Editing an antibody against a bacterial N-acetyltransferase

The target was a bacterial N-acetyltransferase, or possibly one domain of it, and the binder was an antibody Fv. All structures and effects on binding described here came from computer prediction, not from laboratory measurement.

Target sequence: MIQFVMELENKRVVAYDHQKVIGEVTFSPSPTLWIADHTEVDPSYKGQRIGNQMVQKLVEEARKEGVKILPLCPFAAAEFKKNPSYGDVLK

Starting antibody: VH: QVQLQQSGADLVRPGASVKLSCTASGFTVTTTYLHWVKQRPEQGLEWIGRIIHLVNLTKYAPKFQDKATLTADTSSNTAYLQLSSLTSEDTAVYYCGRGHQLDSWGQGTTLTVSS VL: DIVMTQSQKLMSTSVGDRVSITCKASQIIIHKVAWYQQKPGQSPKPLIYLASYRHTGVPDRFTGSGSGTDFTLTINNVQSDDLADYFCLQYFELPYTFGAGTKLELK

Heavy-chain residues carry the prefix H:, light-chain residues carry L:, and unprefixed residues belong to the target. Numbering runs sequentially along each chain and follows no antibody scheme.

The site lay mostly on strands. The heavy chain faced a hydrophobic patch of Ile35, Leu70 and Leu72, along with the polar Ser28, Asp37 and His38. The light chain faced Asn10 and a charged region comprising Lys11, Arg12, Glu24 and Glu40.

Candidate 1. In this binder, editing H:isoleucine 52 to tyrosine was predicted to reduce binding sharply. The isoleucine, in CDR-H2, had rested against Ile35 and Leu72, a natural match of hydrophobic side chains. The variant could not be placed reliably on the target, so its contacts were unknown, but the longer, rigid ring may not have fitted. The starting design stayed.

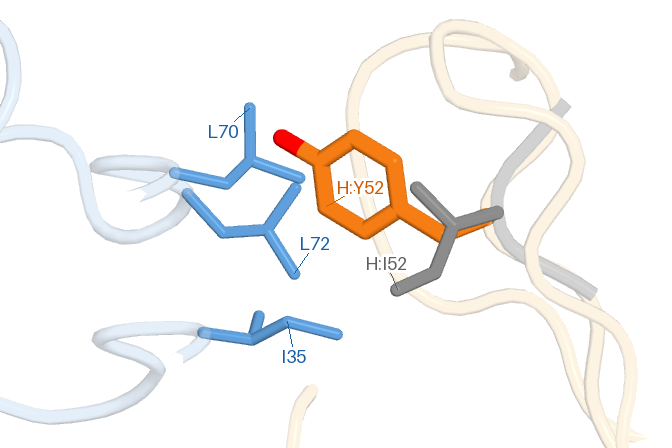
H:isoleucine 52 to tyrosine, laid onto the earlier design's pose near Ile35, Leu70 and Leu72, with the old side chain gray, the new one orange and target residues blue. Here and below, any dashes link polar atoms that lie close in one sampled model; the text follows the consensus of the predictions, so the two can differ.

Candidate 2. The binder with L:isoleucine 30 to valine and L:lysine 32 to arginine, both in CDR-L1, was expected to bind more avidly than the starting design. Valine kept the contact with Asn10. The lysine had formed a salt bridge with Glu24 but sat close to the like-charged Arg12. Arginine instead lay against Thr26 and hydrogen-bonded to the backbone of Asn10 and Lys11, a job suited to its broad guanidinium group. That plausibly outweighed the loss of the H:Arg50 bond to Ser28 and the H:His100 contact with His38, though neither edit was tested alone. Both were carried forward.

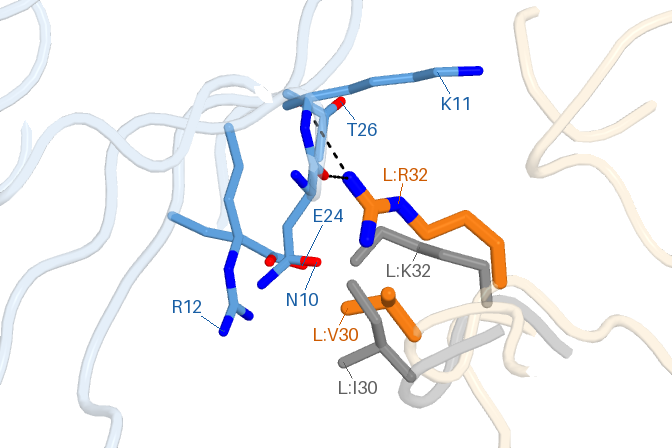
L:lysine 32 to arginine and L:isoleucine 30 to valine, with Asn10, Lys11, Arg12, Glu24 and Thr26.

Candidate 3. With H:threonine 31 edited to asparagine, the complex was predicted to form about as readily as that of the best design so far. Both small polar residues only grazed Leu72 from CDR-H1, so little was probably at stake. The edit was set aside.

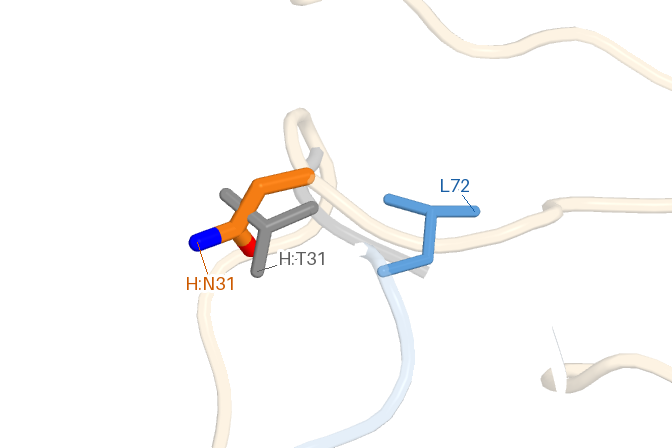
H:threonine 31 to asparagine beside Leu72.

Candidate 4. With L:glutamate 93 to aspartate, predicted binding held steady. This CDR-L3 residue went from brushing Lys11 to forming a salt bridge with it. Exposed charge pairs often yield little because both partners already interact well with water, which may have applied here. The edit was not kept.

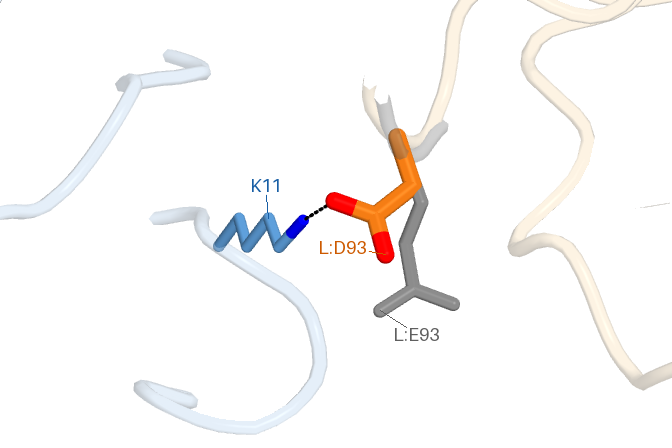
L:glutamate 93 to aspartate beside Lys11.

Candidate 5. Editing L:histidine 31 to glutamine gave the target an essentially unchanged partner in the model. The histidine, in CDR-L1, had hydrogen-bonded to Glu24, whereas glutamine made no lasting contact and L:Val30 gained one with Arg12. The bond to Glu24 appeared dispensable, or easily offset. Histidine stayed.

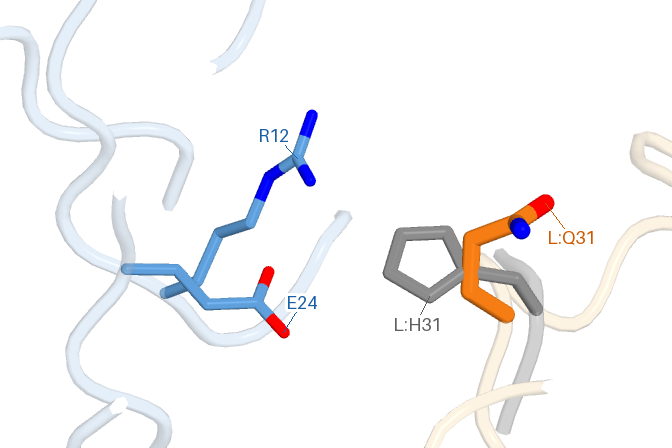
L:histidine 31 to glutamine near Arg12 and Glu24.

Candidate 6. Together, H:tyrosine 33 to phenylalanine, H:leucine 57 to alanine and L:valine 30 to asparagine greatly reduced predicted binding. No dependable structure of the complex emerged. The tyrosine, in CDR-H1, had lain against Asp37 and Leu72 and hydrogen-bonded to Ser28 and Asp37, using a hydroxyl that phenylalanine lacks. That made it a likely suspect, but the leucine's light touch on Leu33 and Ile35 and the valine's contact with Asn10 were also in play. All were dropped.

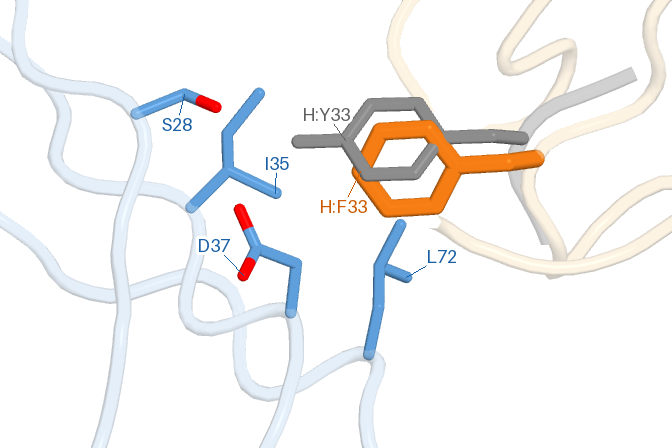
H:tyrosine 33 to phenylalanine with Ser28, Ile35, Asp37 and Leu72.

Candidate 7. The binder with H:histidine 100 to serine was predicted to bind more avidly than the best design so far. Serine, in CDR-H3, stayed against Asp37 but gave up the histidine's hydrogen bond to it. Meanwhile H:Tyr33 reached Ile35, H:Arg50 replaced H:Tyr33 in bonding to Ser28, and L:Tyr49 settled against Glu40. A smaller side chain seemed to let its neighbors seat better. The edit was carried forward.

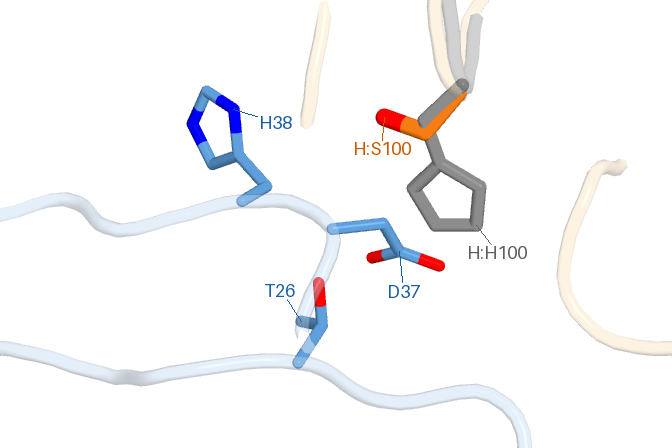
H:histidine 100 to serine near Thr26, Asp37 and His38.

Candidate 8. With H:tyrosine 33 to leucine and L:tyrosine 53 to phenylalanine, the modelled complex was expected to form far less readily. Leucine kept the contact with Leu72 but lost Ile35 and Asp37, having no polar group to offer the carboxylate. H:Arg50, L:Arg32 and L:Tyr49 also lost contacts. The phenylalanine, in CDR-L2, still lay against Glu40, which made the heavy-chain edit the likelier cause. Neither was kept.

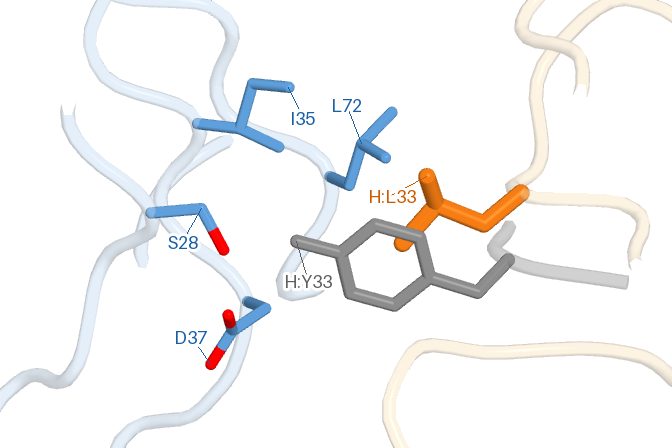
H:tyrosine 33 to leucine with Ser28, Ile35, Asp37 and Leu72.

Candidate 9. With H:leucine 54 to isoleucine, H:glutamine 101 to glycine and L:glutamate 93 to aspartate, computed binding stayed about level. H:Ile54 skimmed Leu70 as leucine had, glycine gave up a faint contact with His38, and aspartate again paired with Lys11. L:Arg32 traded its backbone bond to Asn10 for one to Phe27, and H:Arg50 let go of Ser28. These shifts were apparently minor or cancelled out, and the edits were left behind.

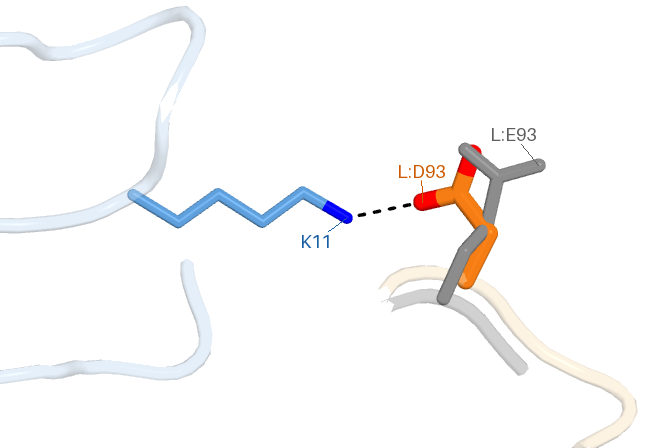
L:glutamate 93 to aspartate next to Lys11.

Candidate 10. Editing H:serine 100 to threonine was predicted to leave the binder about as tight a partner. Threonine kept the contact with Asp37 and added a hydrogen bond to its backbone. There seemed to be room for a methyl group, but the new bond brought no clear benefit. Serine stayed.

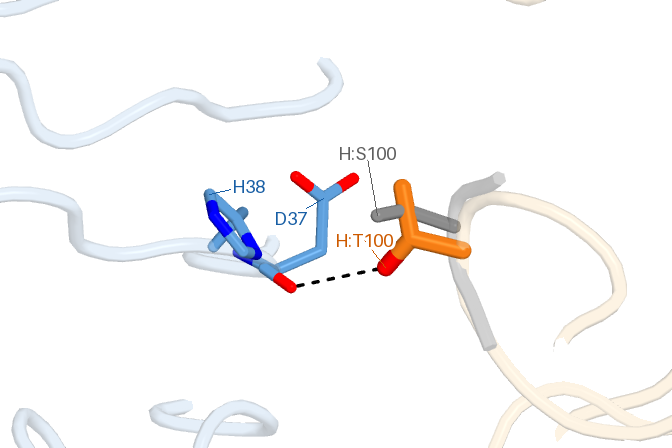
H:serine 100 to threonine beside Asp37 and His38.

Candidate 11. In this binder, H:tyrosine 33 to threonine, H:leucine 54 to methionine and H:serine 100 to asparagine cut predicted binding steeply. Threonine retained only a marginal contact with Leu72, probably too short to put its hydroxyl where tyrosine's had been. Asparagine hydrogen-bonded to Asp37 and methionine remained at the fringe of Leu70, while H:Arg50 lost Ser28 and L:Tyr49 lost Glu40. The missing ring was a plausible, unproven cause. All were discarded.

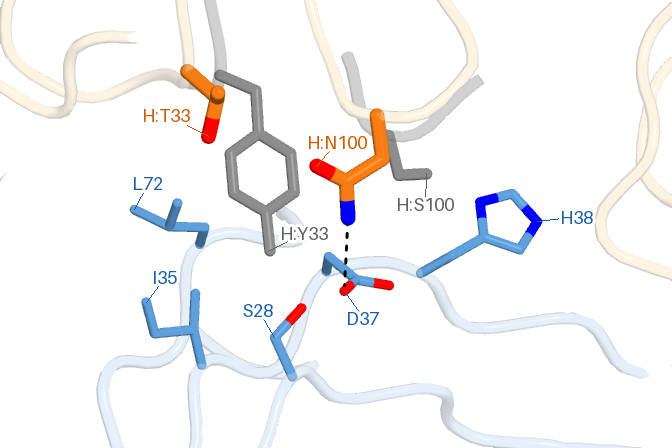
H:tyrosine 33 to threonine and H:serine 100 to asparagine, with Ser28, Ile35, Asp37, His38 and Leu72.

Candidate 12. The binder with H:serine 100 to tyrosine was expected to bind less avidly than the best design so far. Tyrosine still touched Asp37, but the bonds from H:Arg50 to Ser28 and L:His31 to Glu24 disappeared, and L:Tyr49 no longer lay snugly against Glu40. As with histidine, a ring here seemed to unsettle contacts elsewhere. Serine stayed.

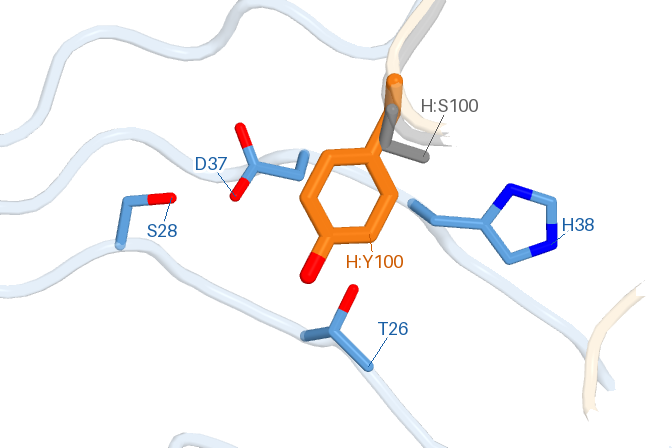
H:serine 100 to tyrosine near Thr26, Ser28, Asp37 and His38.

Candidate 13. With H:serine 100 to arginine, L:arginine 32 to threonine and L:tyrosine 49 to histidine, the complex was predicted to form much less readily. H:Arg100 gained a salt bridge with Asp37 and a hydrogen bond to Thr26. However, L:Thr32 lost all the arginine's contacts, and L:His49, in the framework, only brushed His38 and Glu40, where tyrosine had lain against both and bonded to Glu40. H:Tyr33 also left Ile35 and took over Ser28 from H:Arg50. Shorter light-chain residues and added bulk in CDR-H3 could each have contributed. None was kept.

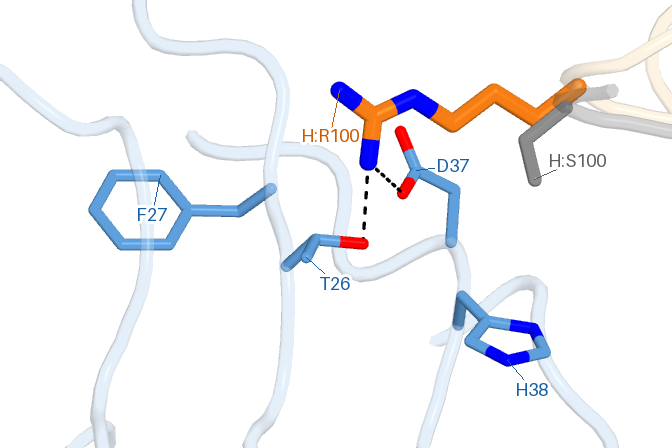
H:serine 100 to arginine with Thr26, Phe27, Asp37 and His38.

Candidate 14. With H:tyrosine 33 to arginine, L:leucine 50 to lysine and L:tyrosine 53 to threonine, predicted binding weakened greatly. Arginine formed a salt bridge with Asp37 and bonded to Ser28, but abandoned Ile35 and Leu72. In CDR-L2, lysine swapped the leucine's close fit against Glu24 and Glu40 for a salt bridge with Glu40, and threonine lost touch with Glu40. H:Arg50, H:Ser100 and L:Tyr49 lost contacts too. Matching charges apparently could not replace matching surfaces, and the edits were dropped.

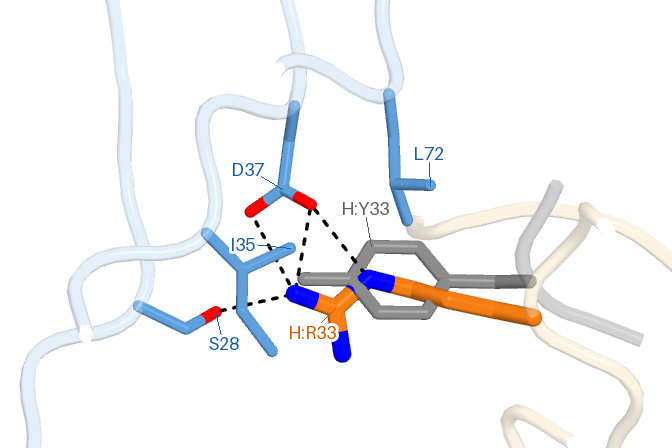
H:tyrosine 33 to arginine with Ser28, Ile35, Asp37 and Leu72.

Candidate 15. Editing H:threonine 31 to glutamate and L:tyrosine 49 to glutamate made a looser partner in the model. H:Glu31 remained peripheral to Leu72. L:Glu49 lost Glu40, perhaps through charge repulsion, and only grazed His38. L:Leu50 gained a contact with His38, but H:Tyr33 slipped off Ile35 and H:Arg50 off Ser28. The light-chain edit looked the likelier cause, and neither was kept.

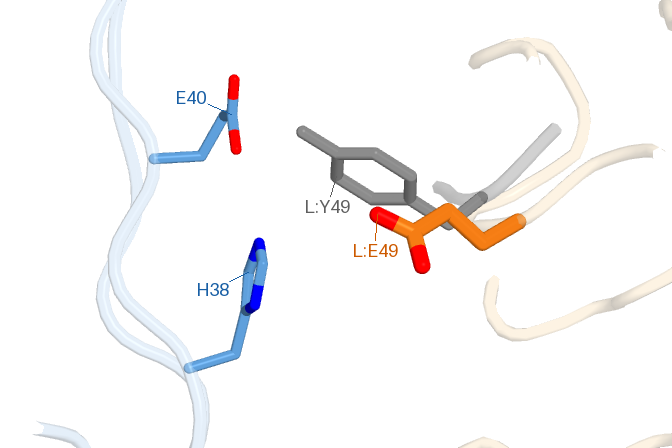
L:tyrosine 49 to glutamate near His38 and Glu40.

Candidate 16. In this binder, H:threonine 31 to asparagine, L:histidine 31 to threonine and L:glutamate 93 to aspartate boosted predicted binding. H:Asn31 still only skimmed Leu72, and L:Asp93 paired with Lys11. L:Thr31 gave up the hydrogen bond to Glu24 and sat lightly by Arg12 and Glu24. The asparagine and aspartate had each been neutral in an earlier design, but the threonine was never tested alone, and the contacts did not clearly explain the gain. All three were carried forward.

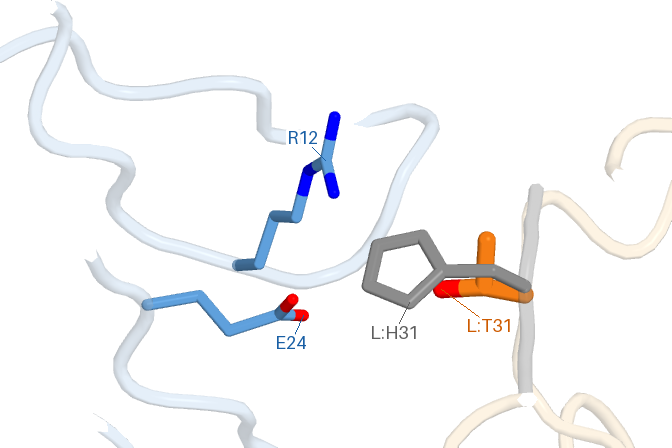
L:histidine 31 to threonine near Arg12 and Glu24.

Candidate 17. The binder with H:asparagine 31 to serine, L:threonine 31 to phenylalanine and L:phenylalanine 92 to histidine was predicted to bind far less avidly than the best design so far. H:Ser31 stayed marginal. L:Phe31 pressed against Asn10 and Arg12, while L:Tyr53 gained a bond to Glu24 and L:Leu50 and H:Tyr33 lost contact with Glu24 and Ile35, respectively. In CDR-L3, L:His92 kept the backbone bond to Lys11 but not the phenylalanine's close fit against Asn10 and Lys11. Either that loss or the added bulk may have been responsible. The edits were discarded.

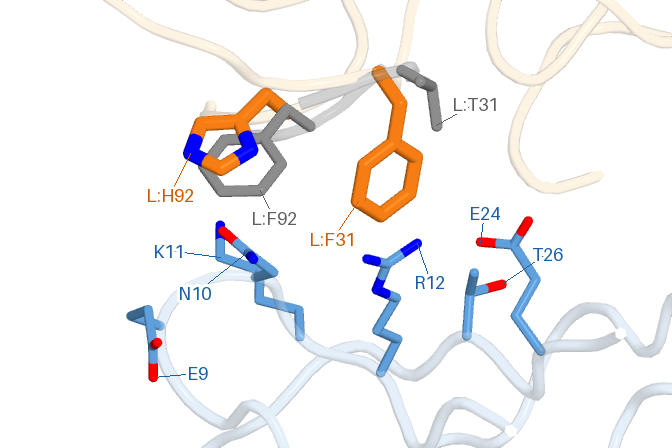
L:phenylalanine 92 to histidine and L:threonine 31 to phenylalanine, with Asn10, Lys11, Arg12 and Glu24.

The best design overall was candidate 16, carrying H:Asn31, H:Ser100, L:Val30, L:Thr31, L:Arg32 and L:Asp93. It was predicted to bind far better than the starting antibody, with a confidently modelled interface.

Final antibody: VH: QVQLQQSGADLVRPGASVKLSCTASGFTVTNTYLHWVKQRPEQGLEWIGRIIHLVNLTKYAPKFQDKATLTADTSSNTAYLQLSSLTSEDTAVYYCGRGSQLDSWGQGTTLTVSS VL: DIVMTQSQKLMSTSVGDRVSITCKASQIIVTRVAWYQQKPGQSPKPLIYLASYRHTGVPDRFTGSGSGTDFTLTINNVQSDDLADYFCLQYFDLPYTFGAGTKLELK

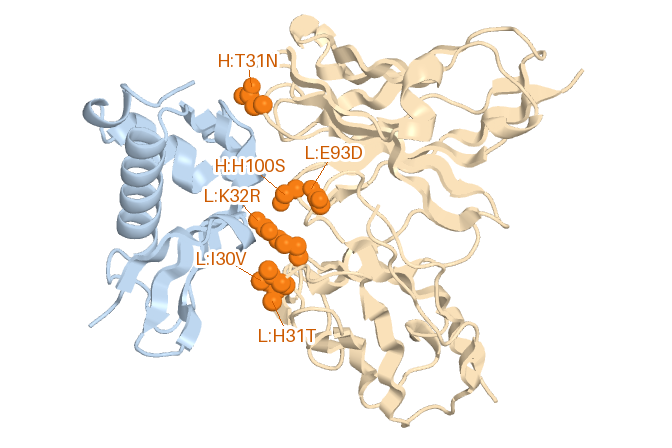
The whole final complex, with the target pale blue, the binder pale orange and side chains that differ from the start as orange spheres.

On the heavy chain, the predictions favored tyrosine at H:33, which covered Ile35 and Leu72 while hydrogen-bonding to Asp37. Every candidate that replaced it fared far worse, though always alongside other edits. They also favored isoleucine over tyrosine at H:52, which joined H:Val55 on the hydrophobic patch, and a small serine or threonine at H:100, which seemed to leave room for H:Arg50 to reach Ser28.

On the light chain, where the evidence came mostly from combined edits, they favored arginine at L:32 for the backbone of Asn10 and Lys11, with L:Val30 and L:Phe92 fitted against the same stretch. L:Tyr49, L:Leu50 and L:Tyr53 supplied broad, uncharged surfaces for His38, Glu24 and Glu40. Modest polar changes were tolerated at H:31, L:31 and L:93. The predictions argued against rings at H:100, an acidic side chain at L:49, and giving up close-fitting side chains in exchange for salt bridges.